# Mutating a nanobody against a Streptosporangium PqqD family protein

The target, a PqqD family protein from Streptosporangium: MDHESAEAVPVPRLDVRVRNVGGTLTVAWGESVFELSETAGFLWKRVDGRRSLRELAGLLAGEYAVDPETALRDTLETMTALADGGLVRLR

The starting binder, a 114-residue nanobody: QVQLVESGGGLVQAEGSLRLSCLVSGDLFDKASLGWYRQAPGKQREFVARISPYSPPEYADSVRGRFTISKDNSKKTLYLQMGSLQPEDTAVYYCRLAFAFTYWGQGTQVTVSS

This is the structural model for those sequences.
Amino acid sequence: MDHESAEAVPVPRLDVRVRNVGGTLTVAWGESVFELSETAGFLWKRVDGRRSLRELAGLLAGEYAVDPETALRDTLETMTALADGGLVRLR
Amino acid sequence: QVQLVESGGGLVQAEGSLRLSCLVSGDLFDKASLGWYRQAPGKQREFVARISPYSPPEYADSVRGRFTISKDNSKKTLYLQMGSLQPEDTAVYYCRLAFAFTYWGQGTQVTVSS
């Protein structure tokens, strides 16, 4: 199975400035500014350095009424993209 | 890199029609929430229509029944079919792609004369 795997635990970047406009999050640090997608915003708000990607996927599946396999794939891909962008670090 | 290129804008008389296109480069087209927003002079950018992976298409109340959002996965192109256009629809229309982060096109001008 995938080793950026469902058991990885995202840890949030601590020096992030956050602006919420109508439920859409804009995040910034240093000179970087990003607007998060709706589902990335949902997931990022629930990153606490303790929940695994599998646990976050469970929350996504419940919120959006999607099947567990789809929720897991989407969570892994989304959190990997956020990590590549520097908003989280996966452990 | 994701790039969004809008086209199809122009000048049209009231009650006319236009179809906007947004060509998306990169791998995110099939996974992303895709949408159209618009900004009229002196106003804030506002939502027009959206296709997301988890829900039916959504529309702003002001365009419901007149505009139709659609996409063609093979051409990686998002469309907005605009009918019954009114001068109030005059704006720059922006394509939006949202997957993890949000990306915007440069916009295409739509001008509706009375």
């Amino acid at each position: 199975m995938d080793h950026e795997s469902a058991e990885a635990v995202p840890v949030p970047r601590l020096d992030v400035r956050v602006r919420n406009v109508g439920g859409t999050l804009t995040v910034a640090w240093g000179e970087s500014v990003f607007e998060l997608s709706e589902t990335a915003g949902f997931l990022w708000k629930r990153v606490d350095g303790r929940r695994s990607l599998r646990e976050l996927a469970g929350l996504l599946a419940g919120e959006y009424a999607v099947d567990p396999e789809t929720a897991l794939r989407d969570t892994l891909e989304t959190m990997t993209a956020l990590a590549d962008g520097g908003l989280v670090r996966l452990r | 890199q994701v790039q969004l290129v809008e086209s199809g804008g122009g000048l049209v008389q009231a009650e006319g029609s236009l179809r906007l296109s947004c060509l998306v480069s990169g791998d995110l087209f099939d996974k992303a929430s895709l949408g159209w927003y618009r900004q009229a002079p002196g106003k804030q950018r506002e939502f027009v229509a959206r296709i997301s992976p988890y829900s039916p298409p959504e529309y702003a109340d002001s365009v419901r029944g007149r505009f139709t959002i659609s996409k063609d996965n093979s051409k990686k192109t998002l469309y907005l079919q605009m009918g019954s256009l009114q001068p109030e629809d005059t704006a720059v229309y922006y394509c939006r792609l949202a997957f993890a982060f949000t990306y915007w096109g440069q916009g295409t001008q739509v001008t509706v004369s009375s």

The site on the target comprises a strand (Phe34 to Leu36), a loop residue (Ser37) and neighbouring helices. The binder's CDR3 lies along the strand, with backbone hydrogen bonds from Ala100 and Thr102 to the target's Ser37 and Glu35. Lys31 in CDR1 and Tyr54 in CDR2 reach toward the acidic helix carrying the target's Asp74 and Glu77. Numbering is sequential along each chain and follows no antibody scheme.

Every structure and outcome here is a computational prediction, not a measurement. Each step mutates the parent, meaning the best binder so far.

## Step 1: Tyr54Phe, Ala98His and Phe99Tyr

By the model's reckoning, the variant with Tyr54Phe, Ala98His and Phe99Tyr binds far more weakly than the parent. Phe54 lacks the hydroxyl with which Tyr54 can hydrogen-bond to the target's Asp74, while His98 adds bulk beside the target's Ser37. No reliable pose emerges, so the cause is unresolved. The parent stays.

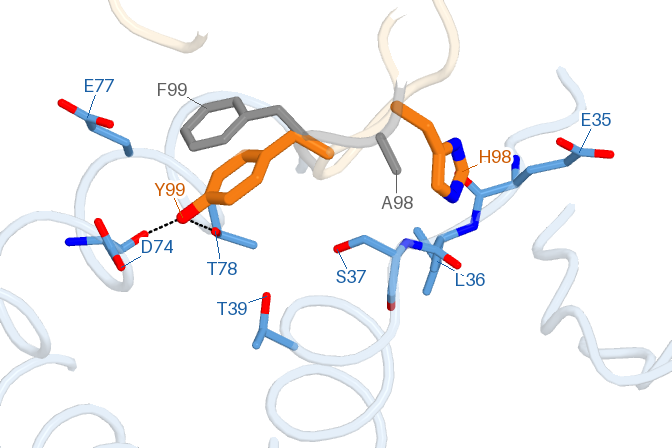
Phe99Tyr and Ala98His near the target's Ser37, Glu77 and Thr78, with old side chains gray, new ones orange and target residues blue. In every panel, a dashed line is a polar contact in that particular model; a bond that most other predictions lack is treated as absent in the text.

## Step 2: Lys31Tyr and Ala100Arg

Lys31Tyr and Ala100Arg together make the binder much less sticky in the prediction. Tyrosine cannot keep Lys31's salt bridge to the target's Glu77, and arginine brings a long, charged side chain to where Ala100 touches the target's Thr78 and Leu82. Either could hurt, and the model cannot place the variant with confidence. Both are dropped.

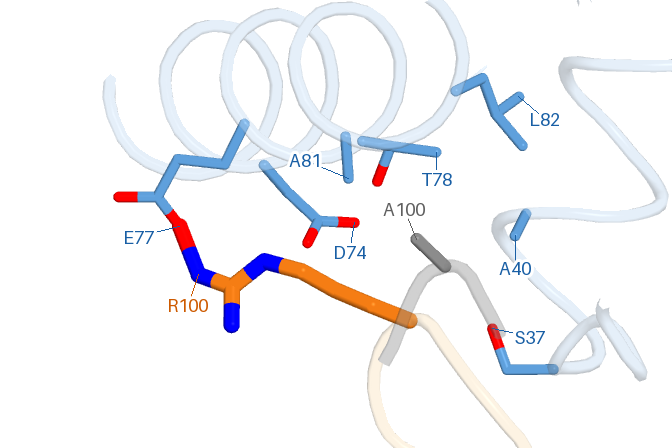
Ala100Arg near the target's Ser37, Thr78 and Leu82.

## Step 3: Tyr54His

With the parent as baseline, Tyr54His sharply lowers predicted affinity. Tyr54 rests against the target's Thr39, Tyr64 and Val66 and hydrogen-bonds to Asp74, whereas His54 only grazes Thr70, Arg73 and Asp74. The binder's Phe99 gains contacts with the target's Ser37 and Ala81, but these apparently do not compensate. Tyr54 stays.

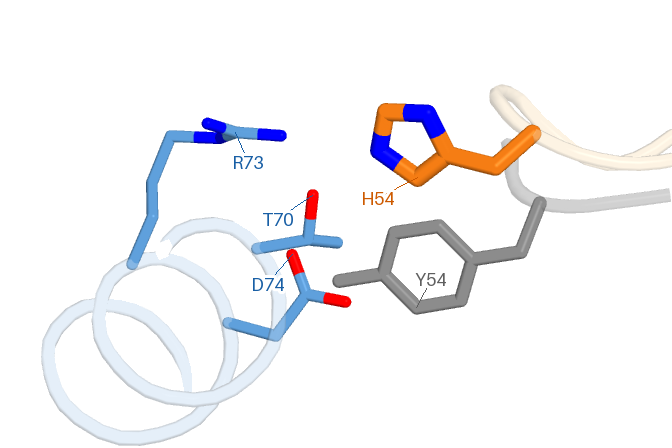
Tyr54His near the target's Thr70, Arg73 and Asp74, with the parent overlaid on the new pose.

## Step 4: Ser33Thr, Phe99Tyr and Thr102Ile

The model rates the combination of Ser33Thr, Phe99Tyr and Thr102Ile a weaker binder than the parent. Tyr99 hydrogen-bonds to the target's Glu77 and Ser37. Ile102 gives up one of threonine's hydrogen bonds to the target's Glu35, but extends its packing to Leu36 and Ser37.

Meanwhile, Thr33 loses serine's faint contact with the target's Glu38, Lys31 loses its salt bridge, and Tyr54 leaves the target's Thr39. These losses may outweigh the gains. None of the mutations is kept.

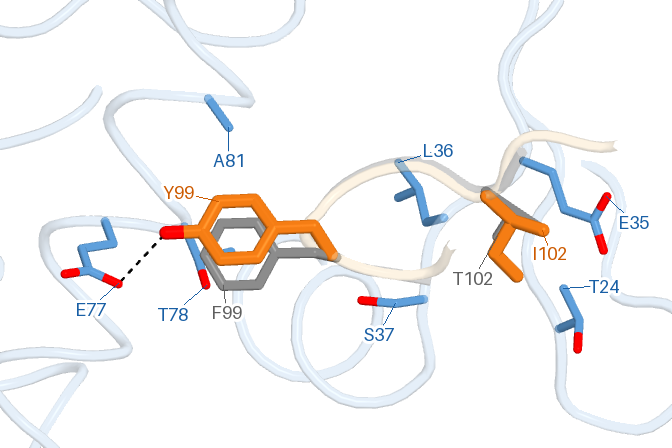
Thr102Ile and Phe99Tyr near the target's Glu35, Leu36, Ser37 and Glu77.

## Step 5: Tyr54Glu, Ala100Val and Thr102Ile

Tyr54Glu, Ala100Val and Thr102Ile render the modelled binder stickier. Val100 keeps the backbone bonds to the target's Ser37 and adds Ala81 to its packing, while Ile102 again covers the target's Glu35, Leu36 and Ser37. The binder's Phe101 gains contact with the target's Ala81 and Leu87.

Glu54 makes no lasting contact, and Arg96 loses its salt bridges to the target's Glu35 and Glu38. Better nonpolar packing by CDR3 may offset this, though the step cannot divide the credit. This variant becomes the parent.

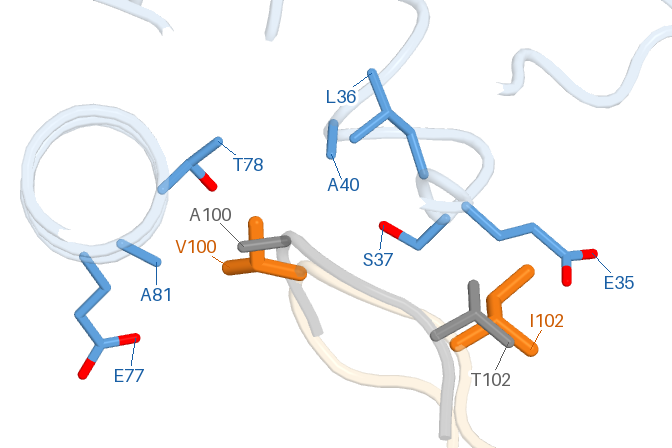
Ala100Val and Thr102Ile near the target's Glu35, Leu36, Ser37 and Ala81.

## Step 6: Glu54Tyr

Relative to the parent, Glu54Tyr greatly reduces predicted affinity. The restored tyrosine packs against the target's Val66 and Asp74 and hydrogen-bonds to Asp74, where glutamate holds nothing steadily. The contacts do not explain the result, but this isolated reversal shows that Glu54 matters in the current background. It stays.

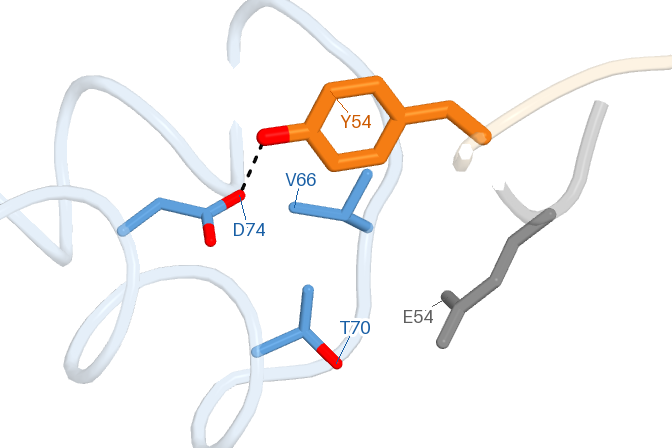
Glu54Tyr near the target's Val66, Thr70 and Asp74, with the parent overlaid on the new pose.

## Step 7: Phe99Ala and Phe101Tyr

The variant carrying Phe99Ala and Phe101Tyr is computed to be a far weaker binder. Ala99 keeps the backbone bond to the target's Ser37 but no longer reaches Glu77. Tyr101 gains a hydrogen bond to the backbone of the target's Ala81 and loses Leu87. Lost packing or a hydroxyl in nonpolar surroundings could be responsible. The parent is unchanged.

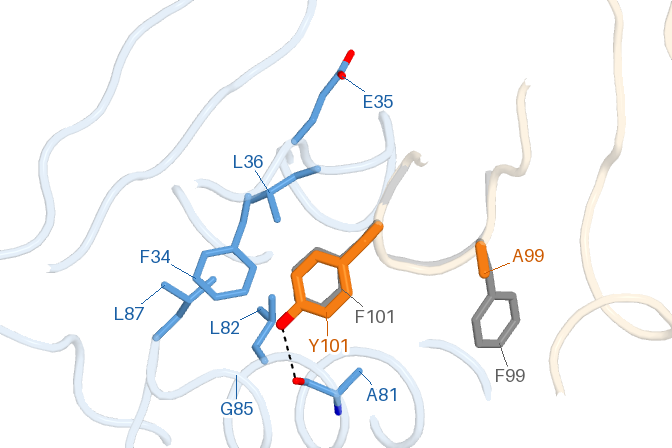
Phe101Tyr and Phe99Ala with the target's Phe34, Leu36, Ala81 and Leu87.

## Step 8: Phe99Lys and Phe101Leu

In the model, Phe99Lys with Phe101Leu leaves the binder much less sticky. Lysine might in principle pair with the target's Glu77, but no dependable pose forms. The variant gives up two aromatic rings, including the one that Phe101 sets against the target's Phe34, Leu36, Ala81, Leu82 and Leu87. It is discarded.

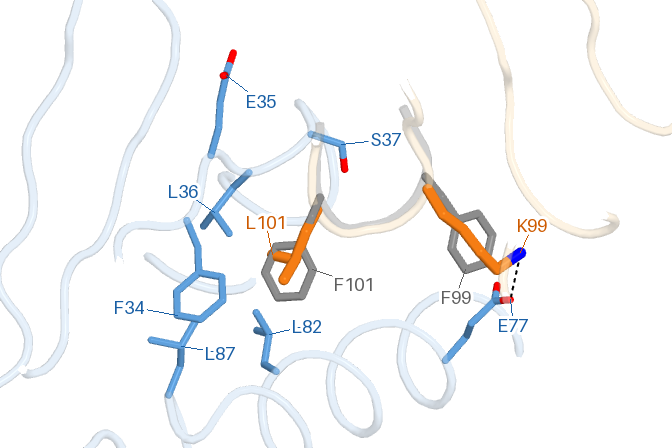
Phe101Leu and Phe99Lys near the target's Phe34, Leu36, Glu77 and Leu82.

## Step 9: Phe99His and Phe101Leu

Against the same baseline, Phe99His and Phe101Leu lower predicted affinity steeply. Histidine keeps a ring at the position that touches the target's Glu77, yet the pose is again uncertain. Suspicion falls on Leu101, shared with the previous step, although neither step isolates it. Both phenylalanines stay.

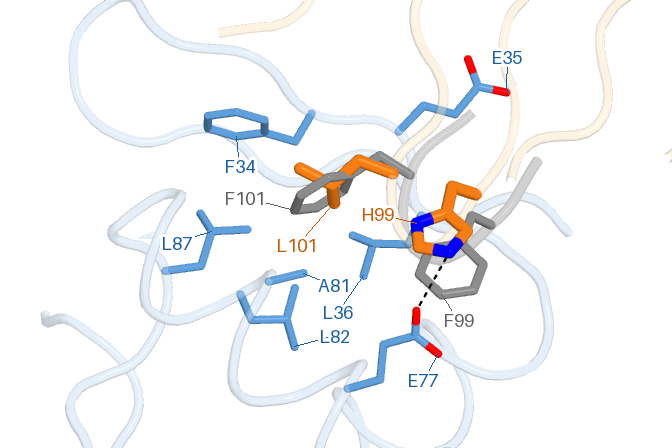
Phe101Leu and Phe99His near the target's Phe34, Leu36, Glu77 and Leu82.

## Step 10: Val100Glu

By the model's estimate, the Val100Glu variant binds far more weakly than the parent. The binder shifts to a different pose, in which Glu100 lacks valine's backbone bonds to the target's Ser37 and only brushes Glu77, Thr78 and Ala81. A carboxylate is probably costly to bury here, especially near the target's own acidic residues. Val100 is retained.

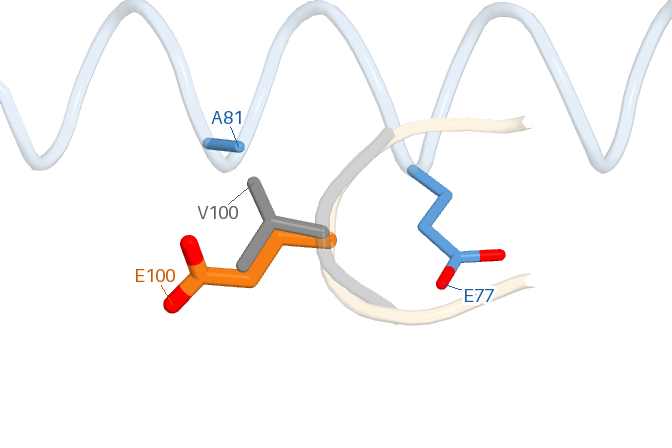
Val100Glu near the target's Glu77 and Ala81, with the parent overlaid on the new pose.

## Step 11: Ala98Lys and Phe99Tyr

Ala98Lys and Phe99Tyr make the binder stickier in the prediction. Lys98 leans on the target's Ser37, where Ala98 has no steady contact, and brings positive charge to an acidic surface. Tyr99 keeps the backbone bond to Ser37 and replaces packing on the target's Glu77 with a hydrogen bond.

Tyr99 also appears in the unfavourable steps 1 and 4, so its value may depend on its companions, or Lys98 may supply the gain. The pair is carried into the new parent.

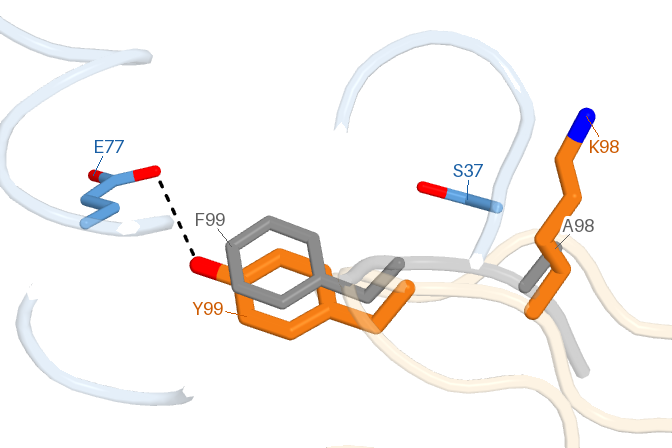
Phe99Tyr and Ala98Lys near the target's Ser37 and Glu77.

## Step 12: Phe101Leu

Compared with the parent, Phe101Leu alone causes a large drop in predicted affinity. Phe101 sits among the target's Phe34, Leu36, Ala81, Leu82 and Leu87, and with leucine the model finds no convincing pose. Hydrophobicity is apparently not enough, and the patch seems to need a broad, flat ring. This could also account for steps 8 and 9. Phe101 stays.

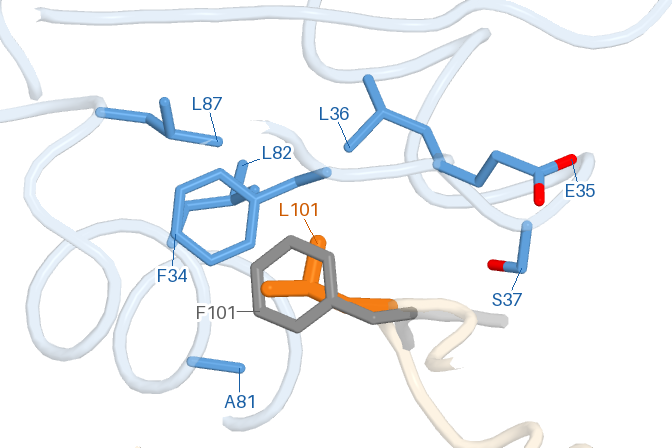
Phe101Leu with the target's Phe34, Leu36, Ala81, Leu82 and Leu87.

## Step 13: Val100Met

The model reckons the Val100Met variant a stronger binder than the parent. Both residues make backbone bonds to the target's Ser37, but valine packs against Thr78 and Ala81, while methionine reaches Thr39, Ala40 and Asp74. Its flexible, uncharged chain probably fills space between the helices that valine cannot reach.

The binder's Lys98 now forms a salt bridge with the target's Glu38, and Tyr99 packs against and hydrogen-bonds to the target's Asp74. Phe101 loses the target's Leu87. Met100 joins the parent.

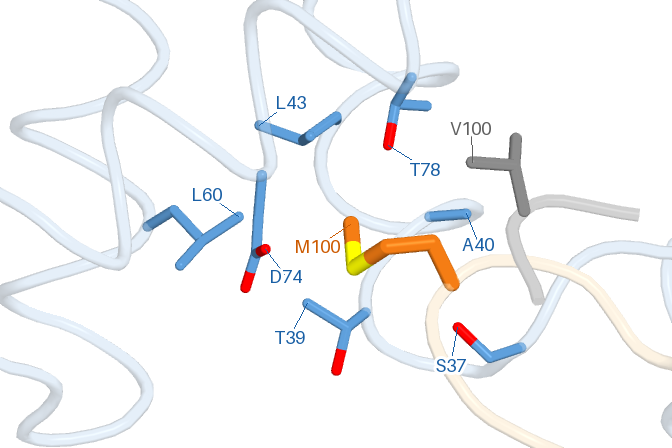
Val100Met with the target's Ser37, Thr39, Ala40, Leu43, Leu60 and Asp74.

## Step 14: Tyr99Leu, Met100Val and Phe101Leu

Tyr99Leu, Met100Val and Phe101Leu leave the modelled binder far less sticky. Leu99 has no hydroxyl to offer the target's Asp74, Val100 undoes the previous gain, and Leu101 is already unfavourable by itself. With no trustworthy pose, their shares cannot be separated. The parent stands.

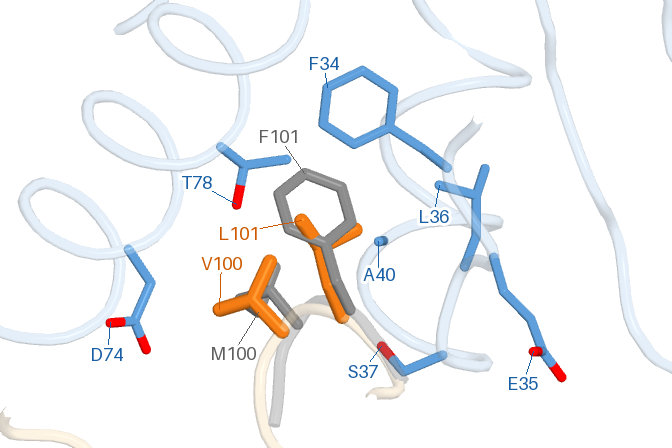
Met100Val and Phe101Leu near the target's Phe34, Leu36 and Ala40, overlaid on the parent's pose.

## Step 15: Phe101Gly and Ile102Thr

Taking the parent as baseline, Phe101Gly and Ile102Thr cut predicted affinity heavily. Glycine removes the ring from the target's hydrophobic patch and loosens the backbone, while threonine offers Leu36 and Ser37 less nonpolar surface. The pose is unresolved. Since the starting design docks with Thr102, glycine is the likelier cause. Neither is adopted.

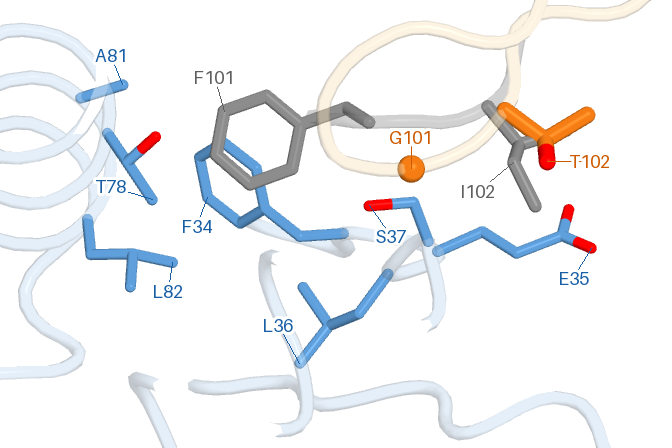
Ile102Thr and Phe101Gly near the target's Phe34, Glu35, Leu36 and Leu82, overlaid on the parent's pose.

## Step 16: Phe101Lys

The Phe101Lys variant is predicted to bind far more weakly than the parent. It puts a charge where the ring meets the target's Phe34, Leu36, Thr78, Ala81 and Leu82, and the model settles on no clear pose. Although the wider site is acidic, this patch probably offers lysine no partner. Phe101 remains.

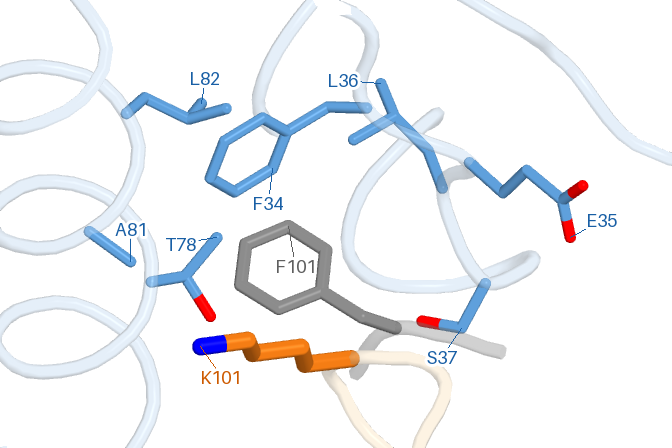
Phe101Lys with the target's Phe34, Leu36, Thr78, Ala81 and Leu82.

## Step 17: Phe101Tyr and Ile102Leu

In the prediction, Phe101Tyr with Ile102Leu makes the binder much less sticky. Tyrosine adds a hydroxyl at the target's hydrophobic patch, and leucine lacks the beta branching that may help Ile102 pair with the target's strand at Glu35. No pose is reliable. The result echoes step 7, but Tyr101 is never tested alone. The parent is kept.

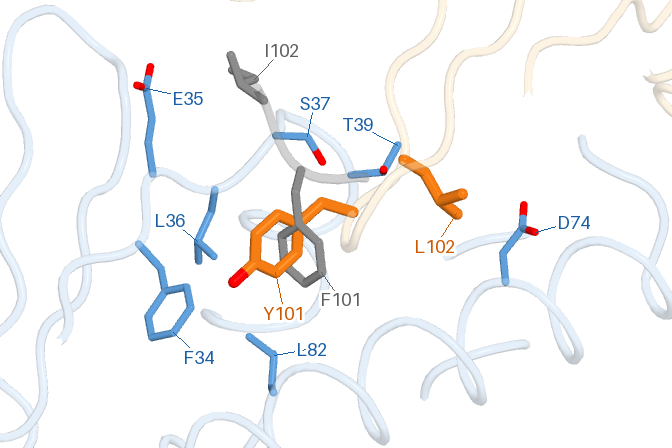
Phe101Tyr and Ile102Leu near the target's Phe34, Glu35, Leu36 and Leu82.

## The final design

The best design overall comes from step 13: QVQLVESGGGLVQAEGSLRLSCLVSGDLFDKASLGWYRQAPGKQREFVARISPESPPEYADSVRGRFTISKDNSKKTLYLQMGSLQPEDTAVYYCRLKYMFIYWGQGTQVTVSS

It differs from the start by Tyr54Glu, Ala98Lys, Phe99Tyr, Ala100Met and Thr102Ile. Its predicted binding is far stronger, and the model is confident of its interface.

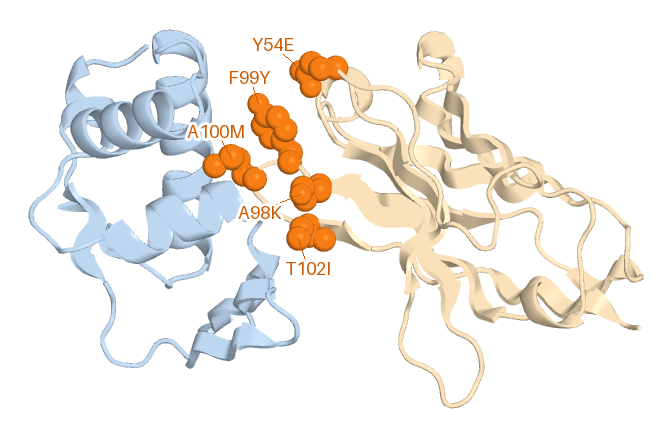
The final complex, with the target pale blue, the binder pale orange and the side chains that differ from the start shown as orange spheres.

## What this target wants from a binder

The predictions favor an interface carried by binder positions 98 to 102, with backbone hydrogen bonds to the target's Glu35 and Ser37. The framework's Trp104 adds a hydrogen bond to Glu35.

At binder position 101 they favor phenylalanine, set against the target's Phe34, Leu36, Thr78, Ala81 and Leu82. Position 100 suits a long, flexible, uncharged side chain, with methionine reaching the target's Thr39 and Ala40. Around these, the favored design has Lys98 pairing with the target's Glu38, Tyr99 bonding to Asp74 and Ile102 lying along the strand, although these three are adopted only in combinations. At position 54, glutamate is preferred to tyrosine for reasons the contacts do not reveal.

The predictions argue against histidine at 54, charge at 100 (most clearly glutamate) and every tested replacement of Phe101. They also caution against choosing a mutation just because it adds a hydrogen bond, since several variants gain one and are still predicted to bind more weakly.